# Tuning a nanobody against a Verrucomicrobiales magnesium transporter

A tyrosine on one of the target's β-strands offers a binder both an aromatic ring to lean on and a hydroxyl to hydrogen-bond with. The target is a magnesium transporter from Verrucomicrobiales, possibly just one domain of it, and the binder is a nanobody.

Target sequence: MPSLEAPSDKPYPFVYFITIKNNSNQKVKIFGRKWILTSKDGQKLVVEGEGVVGQFPEILAGEEFNYNSYHVISCDSQVGGAFFGETNNGIPIYTKIPSFELTIPKWA

Starting nanobody: EVQLVESGGGLVQAGGSLGLSCSASGLIDSILYVGWYRQAPGKQREFVARIWVGGITRYADTVKGRFTISRDNAKNTVYLQMNSLKPEDTAVYYCSSLTIDDKTYWGQGTLVTVSS

Computed backbone of the complex, before any changes:
Amino acid sequence: MPSLEAPSDKPYPFVYFITIKNNSNQKVKIFGRKWILTSKDGQKLVVEGEGVVGQFPEILAGEEFNYNSYHVISCDSQVGGAFFGETNNGIPIYTKIPSFELTIPKWA
Amino acid sequence: EVQLVESGGGLVQAGGSLGLSCSASGLIDSILYVGWYRQAPGKQREFVARIWVGGITRYADTVKGRFTISRDNAKNTVYLQMNSLKPEDTAVYYCSSLTIDDKTYWGQGTLVTVSS
């Protein structure tokens, strides 16, 4: 069935909500994020860069930073990623984003 | 799964300069940072410099102003330019990377000797 097998050329935004929680005893600064989206056909999209929603959050010990954003995809994808940064003392840190799937609704 | 290969080490006079390279291969899309560490005989391995995937750099206080870390994404290579070298910079220099899956990879090291 050609229409069902054709690669989607219609971008579909998925909105997600993120909480980055600092469970350490030190203030941390988030430098950026890395997202790896793997489509079901095996192609990878790597979205990386400095900052989070245009900011470099400084998160006090025991506190958190909340935001929402979106990724635009054209076919079903597995999503993983990490946020990364450093403590006040320059110790590198990162927090892994649990893997999840994005499935484009067939009617979209 | 990430392989790191250092090059550029050698003997240099105090006050001189030397450039190190770290070539990355394998699952390089997973890298969060690439950095340089060094270990002098009888000493603990110490941080030198790091470049995050976003381009933010960090330096140990002992090398700030003398060393520059940079990256060429087309070659998957990270460089450490070392200027104004001192005898206390003598060490084995290791390239290191941290990946998204919480794995740390190390190169085999390259010896830098700074003679007085």

Every structure here is modelled, and every effect comes from a computed assessment of the interface, not from measurement. Numbering runs sequentially along each chain and follows no antibody scheme.

That tyrosine is target Y94, approached by CDR1 and CDR3. CDR1 also hydrogen-bonds through its backbone to target K34, while CDR2 covers target F31, F84 and E86. Mutations are always in the nanobody, and each variant is compared with the template, meaning the best design so far.

## R58N+L98S

R58 in CDR2 forms a salt bridge with target E86, and L98 in CDR3 rests against target Y94. The variant is predicted to bind more weakly.

S98 still reaches Y94, but N58 offers E86 only a neutral hydrogen bond. Nanobody R50 and W52 also lose their polar links to E86. Disruption around that acid is a plausible cause, though the smaller serine may contribute.

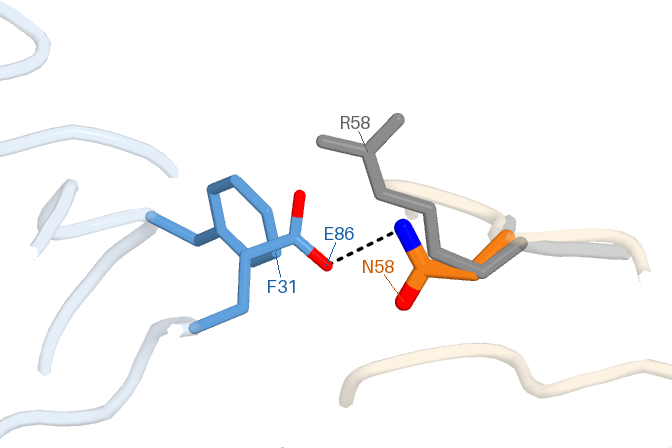
R58N near target F31 and E86, with the old side chain gray, the new one orange and target residues blue. Here and below, any dashes link polar atoms that lie close in one sampled model; a bond that most other predictions lack is treated as absent in the text.

## Y33D

Y33 in CDR1 lies against target P92. With aspartate there, predicted binding is essentially unchanged.

D33 finds no stable partner, and the hydrogen bonds from nanobody R50 to target G90 and from W52 to target E86 disappear. The ring's contact with proline seems dispensable. The starting design remains the template.

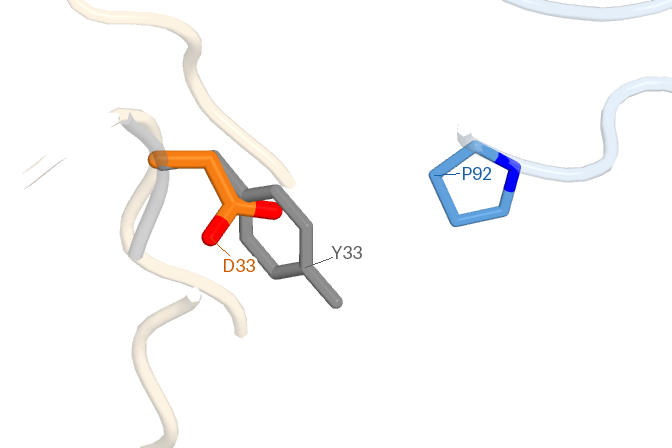
Y33D beside target P92.

## I28Q+L32H

Within CDR1, I28 only grazes target K34, whereas L32 nestles among target K34, A82 and Y94. This pair scores far below the template.

The model cannot place the nanobody reliably, so there are no new contacts to read. A polar histidine probably suits that largely nonpolar niche poorly, but I28Q could share the blame.

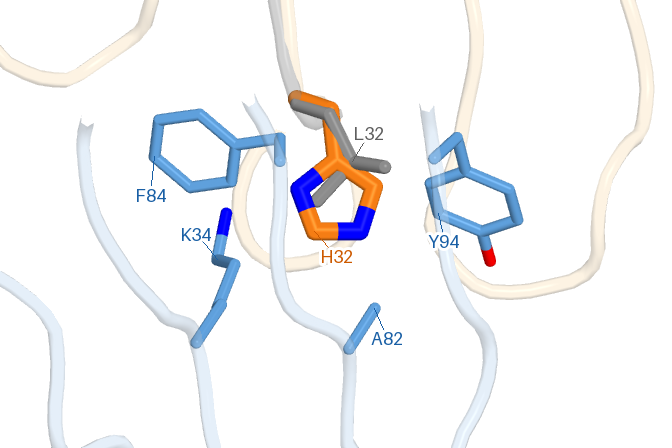
L32H among target K34, A82, F84 and Y94.

## Y33F+D102K

Y33 contacts target P92, while D102 in CDR3 lies on target Y94 and hydrogen-bonds to it, including through the backbone. The prediction puts this variant level with the template, which stays.

F33 keeps the proline contact. K102 retains the packing and backbone bond but drops the other hydrogen bond. Tolerance of a charge reversal suggests that position 102 does not need an acid.

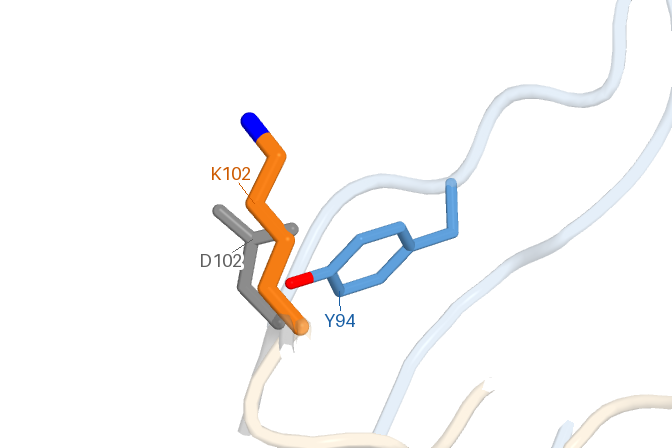
D102K next to target Y94.

## L98F+D102S

Both L98 and D102 touch target Y94, the aspartate adding hydrogen bonds. Predicted binding is improved, and this becomes the template.

F98 packs against Y94, and S102 keeps a hydrogen bond to it, although the backbone bond goes. Nanobody R58 also gains contact with target G90. A broader aromatic surface may suit the tyrosine better than leucine does, but the gain belongs to the pair.

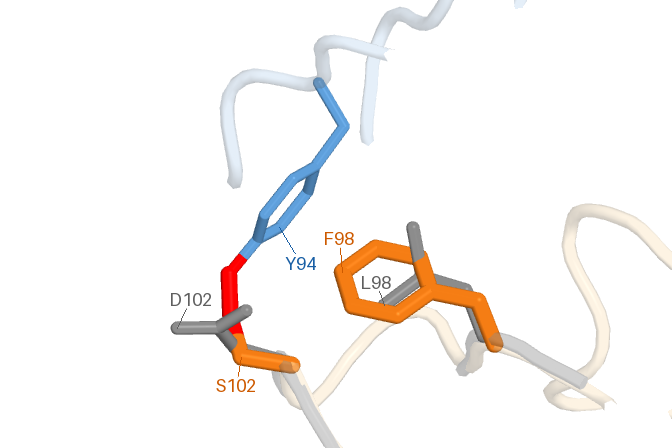
L98F and D102S around target Y94.

## R58Q

R58 now contacts target G90 as well as pairing with target E86. Glutamine comes out behind in the prediction.

Q58 hydrogen-bonds to E86, but nanobody R50 loses its own salt bridge to E86 and its bond to the G90 backbone, much as in the asparagine variant. This single mutation suggests that a neutral amide cannot replace arginine's charge and reach.

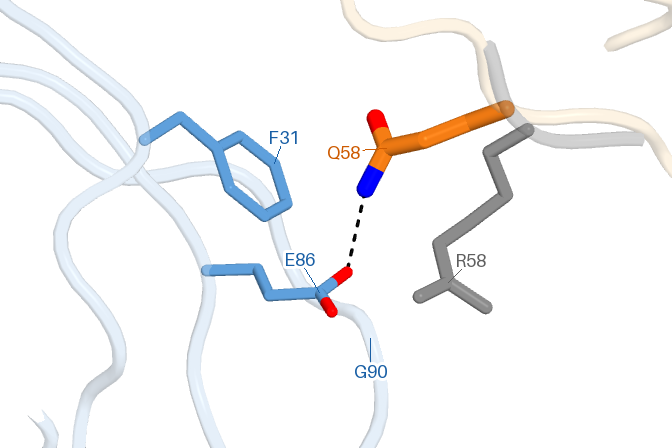
R58Q with target F31, E86 and G90.

## R50G+I100T

R50 in CDR2 pairs with target E86, bonds to the target G90 backbone and leans on target P92. I100 in CDR3 covers target G81 and A82. The variant is predicted to bind far worse.

No trustworthy complex emerges. Glycine removes a charged side chain entirely, and threonine puts a hydroxyl on a nonpolar patch. Either could be responsible.

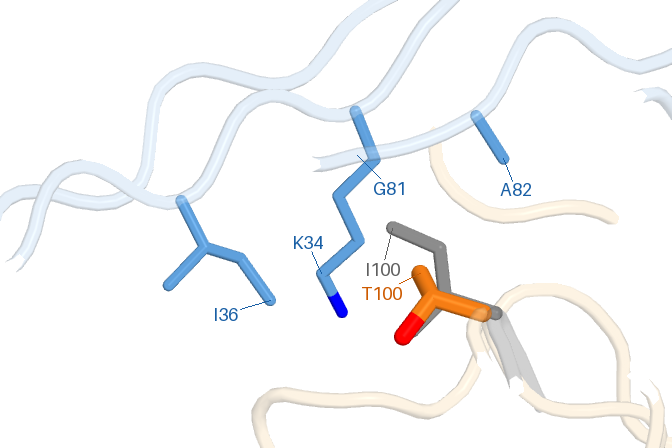
I100T near target K34, I36, G81 and A82.

## I31L+G54R

I31 in CDR1 bonds through its backbone to target K34, and G54 in CDR2 just brushes target E50. Predicted binding is greatly reduced.

The docking is too uncertain to interpret. Arginine might look like a good partner for E50, but a long side chain may not fit where glycine sat close to the target. Leucine is the milder change, though this variant cannot separate the two.

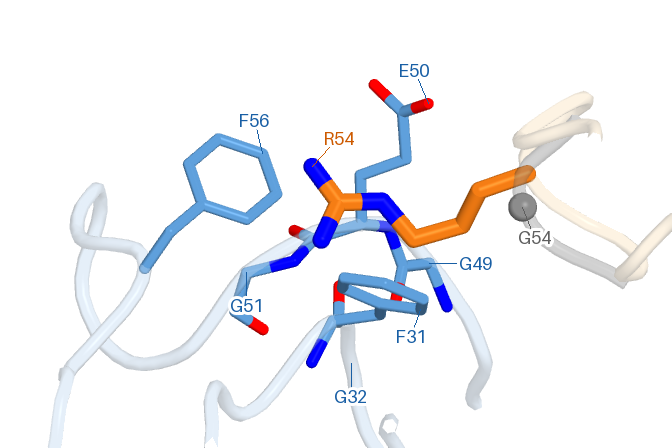
G54R, laid onto the template's pose, near target F31, G49, E50 and F56.

## L27Y+I56V

L27 in CDR1 has no lasting contact with the target, and I56 in CDR2 touches target F31. The variant scores about the same as the template and is not kept.

Y27 gains a hydrogen bond to target K44, V56 still meets F31, and nanobody S102 stops packing on target Y94. A new bond at the rim may be worth little when it competes with water.

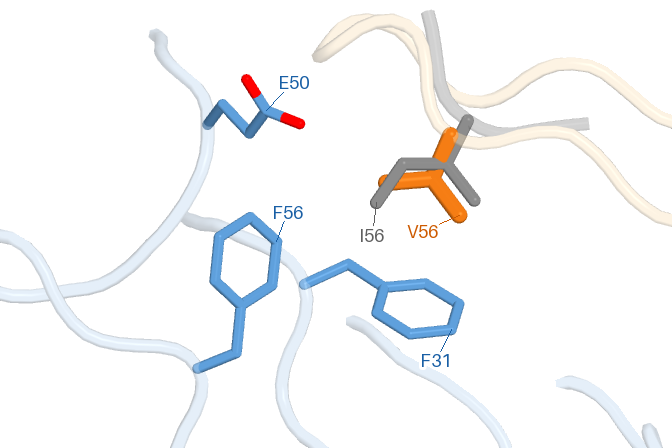
I56V with target F31, E50 and F56.

## S30N+I56E

S30 in CDR1 skims target K34, and I56 rests on target F31. Predicted binding holds steady, so the template stays.

N30 lightly touches target K34 and I36. E56 lies against target F31 and F56, despite approaching the like charge of target E50. Extra packing may offset that repulsion, or the position may simply be exposed enough to be forgiving.

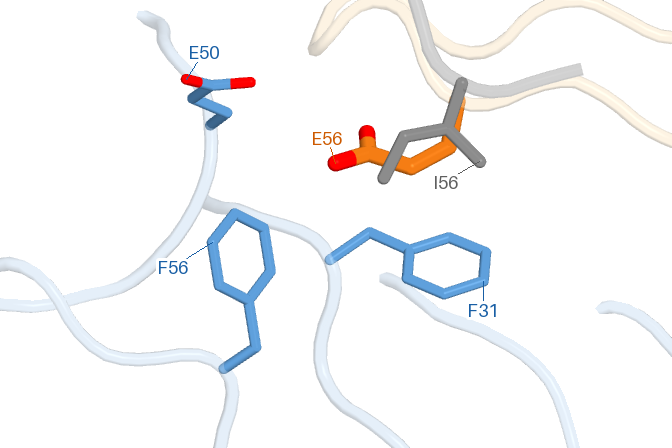
I56E near target F31, E50 and F56.

## Y33T+G54E

Y33 sits against target P92, and G54 is at the edge of target E50. Together these mutations come out far behind in the prediction.

The model finds no dependable binding mode. Position 33 has already accepted aspartate and phenylalanine, so suspicion falls on E54, which would bring a long acid close to E50. Arginine also appeared in a poor variant, so repulsion is unlikely to be the whole explanation.

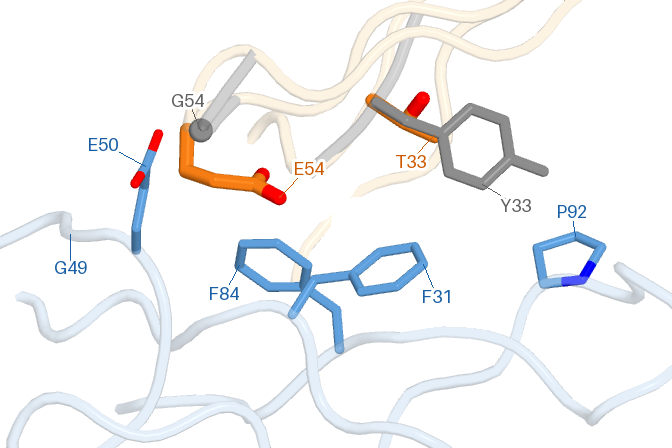
Y33T and G54E with target F31, G49, E50, F84 and P92.

## W52K+F98L

W52 in CDR2 spreads across target F31, F84, G85, E86 and P92 and hydrogen-bonds to E86. F98 contacts target Y94. The variant is predicted to bind much more weakly.

Its placement on the target is unresolved. L98 was compatible with the starting complex, which makes W52K the likelier cause. Lysine could pair with E86, but cannot reproduce the broad, flat surface of an indole.

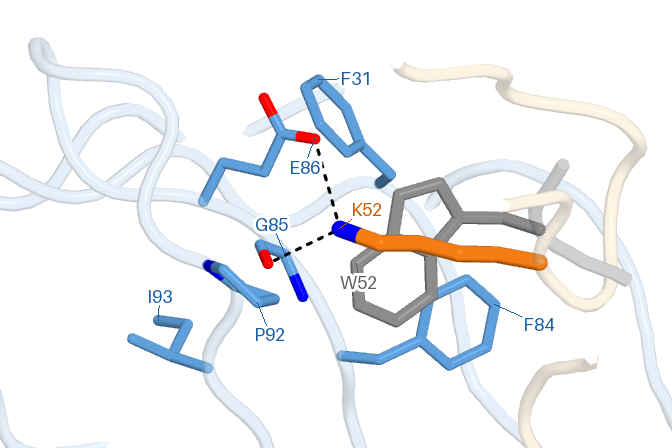
W52K among target F31, F84, G85, E86, P92 and I93.

## I31L

I31 engages target K34 through its backbone. With leucine alone, predicted binding is about the same, and the template is retained.

L31 keeps that hydrogen bond, as expected for a contact that does not use the side chain. This points to G54R as the source of the earlier pair's large drop.

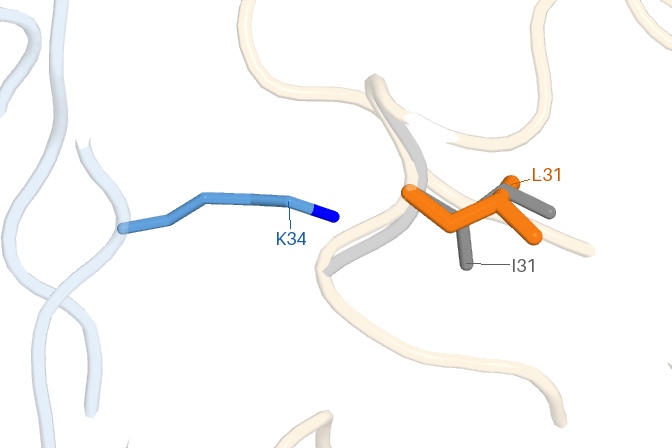
I31L beside target K34.

## Y33D, with F98 and S102 present

Y33 still rests on target P92 in the template. In this background, the aspartate variant is predicted to bind more tightly and becomes the template.

D33 now packs against target Y94 and hydrogen-bonds to it, and nanobody I100 regains contact with target I36. These gains apparently outweigh R50 and W52 losing their polar links to target E86 and, for R50, G90. Perhaps the CDR3 changes, including removal of the D102 charge, make Y94 more accessible to another acid. A neutral mutation can be worth retesting once its surroundings change.

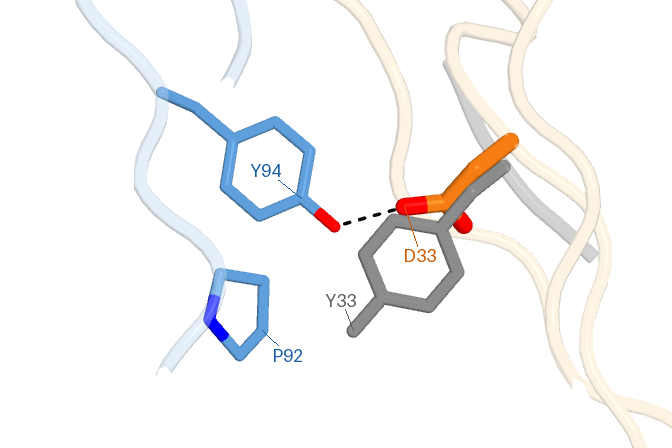
Y33D with target P92 and Y94.

## V53Y+I56H

In CDR2, V53 packs against target E48 and F84, and I56 against target F31 and F56. The variant scores below the template.

Y53 makes only glancing contact with target K34, E48 and F84, and H56 keeps only F31. Nanobody R71 gains a salt bridge to E48, while R58 loses packing on target E86. Tyrosine may be too bulky to seat where valine did, though histidine's share is unknown.

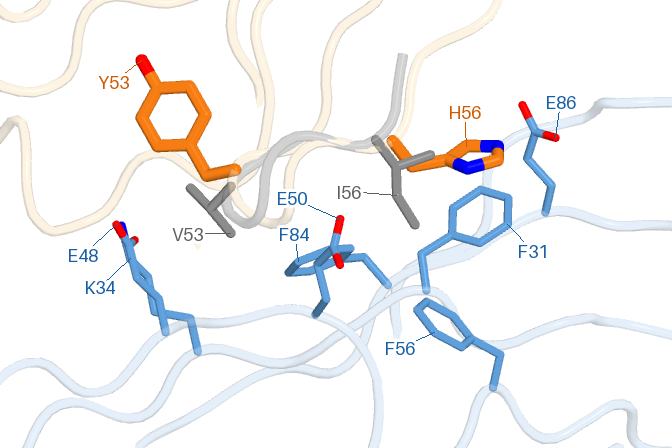
V53Y and I56H near target F31, K34, E48, E50, F56, F84 and E86.

## V53T+G54V

V53 contacts target E48 and F84, while G54 scarcely reaches target G49 and E50. This variant is predicted to bind better and is carried forward.

T53, similar in shape to valine, keeps the F84 contact and adds a hydrogen bond to E48. V54 settles against target G49, E50 and F84. Nanobody L32 now reaches F84 too, and R50 recovers its salt bridge with target E86. Position 54 therefore need not be glycine, and a compact nonpolar group seems to fit where long charged ones may not. Neither mutation was tested alone.

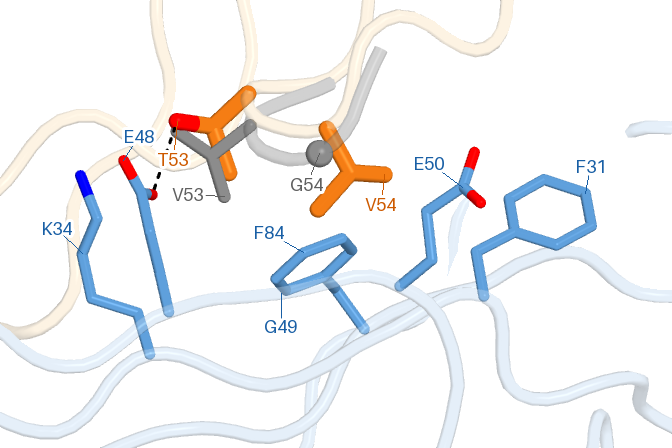
V53T and G54V with target F31, K34, E48, G49, E50 and F84.

## The best design

The best design is Y33D+V53T+G54V+L98F+D102S. It is predicted to bind far better than the starting nanobody, with a confidently modelled interface.

Final sequence: EVQLVESGGGLVQAGGSLGLSCSASGLIDSILDVGWYRQAPGKQREFVARIWTVGITRYADTVKGRFTISRDNAKNTVYLQMNSLKPEDTAVYYCSSFTIDSKTYWGQGTLVTVSS

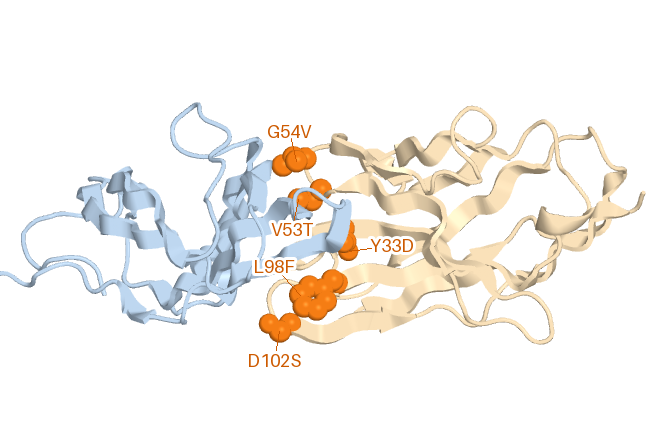
The final complex, with the target pale blue, the nanobody pale orange and the side chains that differ from the start as orange spheres.

## What this target wants

The predictions favor nonpolar coverage of the strand surface, with well-placed polar partners. Around target Y94, that means nanobody L32, an aromatic F98 and a hydrogen-bonding D33. The aspartate helps only in the F98 and S102 background, although S102 itself makes no steady contact in the final model.

Around target F31, F84 and E86, the favored arrangement is the broad ring of W52 with arginines at 50 and 58 to pair with the acid. The evidence is most direct for R58. Toward target E48, G49 and E50, compact side chains do best: a hydroxyl-bearing T53 and a nonpolar V54. Nanobody I100 covers target I36, G81 and A82, and the CDR1 backbone holds target K34.

Positions 27, 30, 31 and 56 tolerate the changes seen in the neutral variants, with no predicted gain. The predictions argue against neutral amides at 58 and long charged residues at 54. On evidence from paired mutations only, they also discourage a bulky ring at 53 and giving up L32, R50, W52 or I100.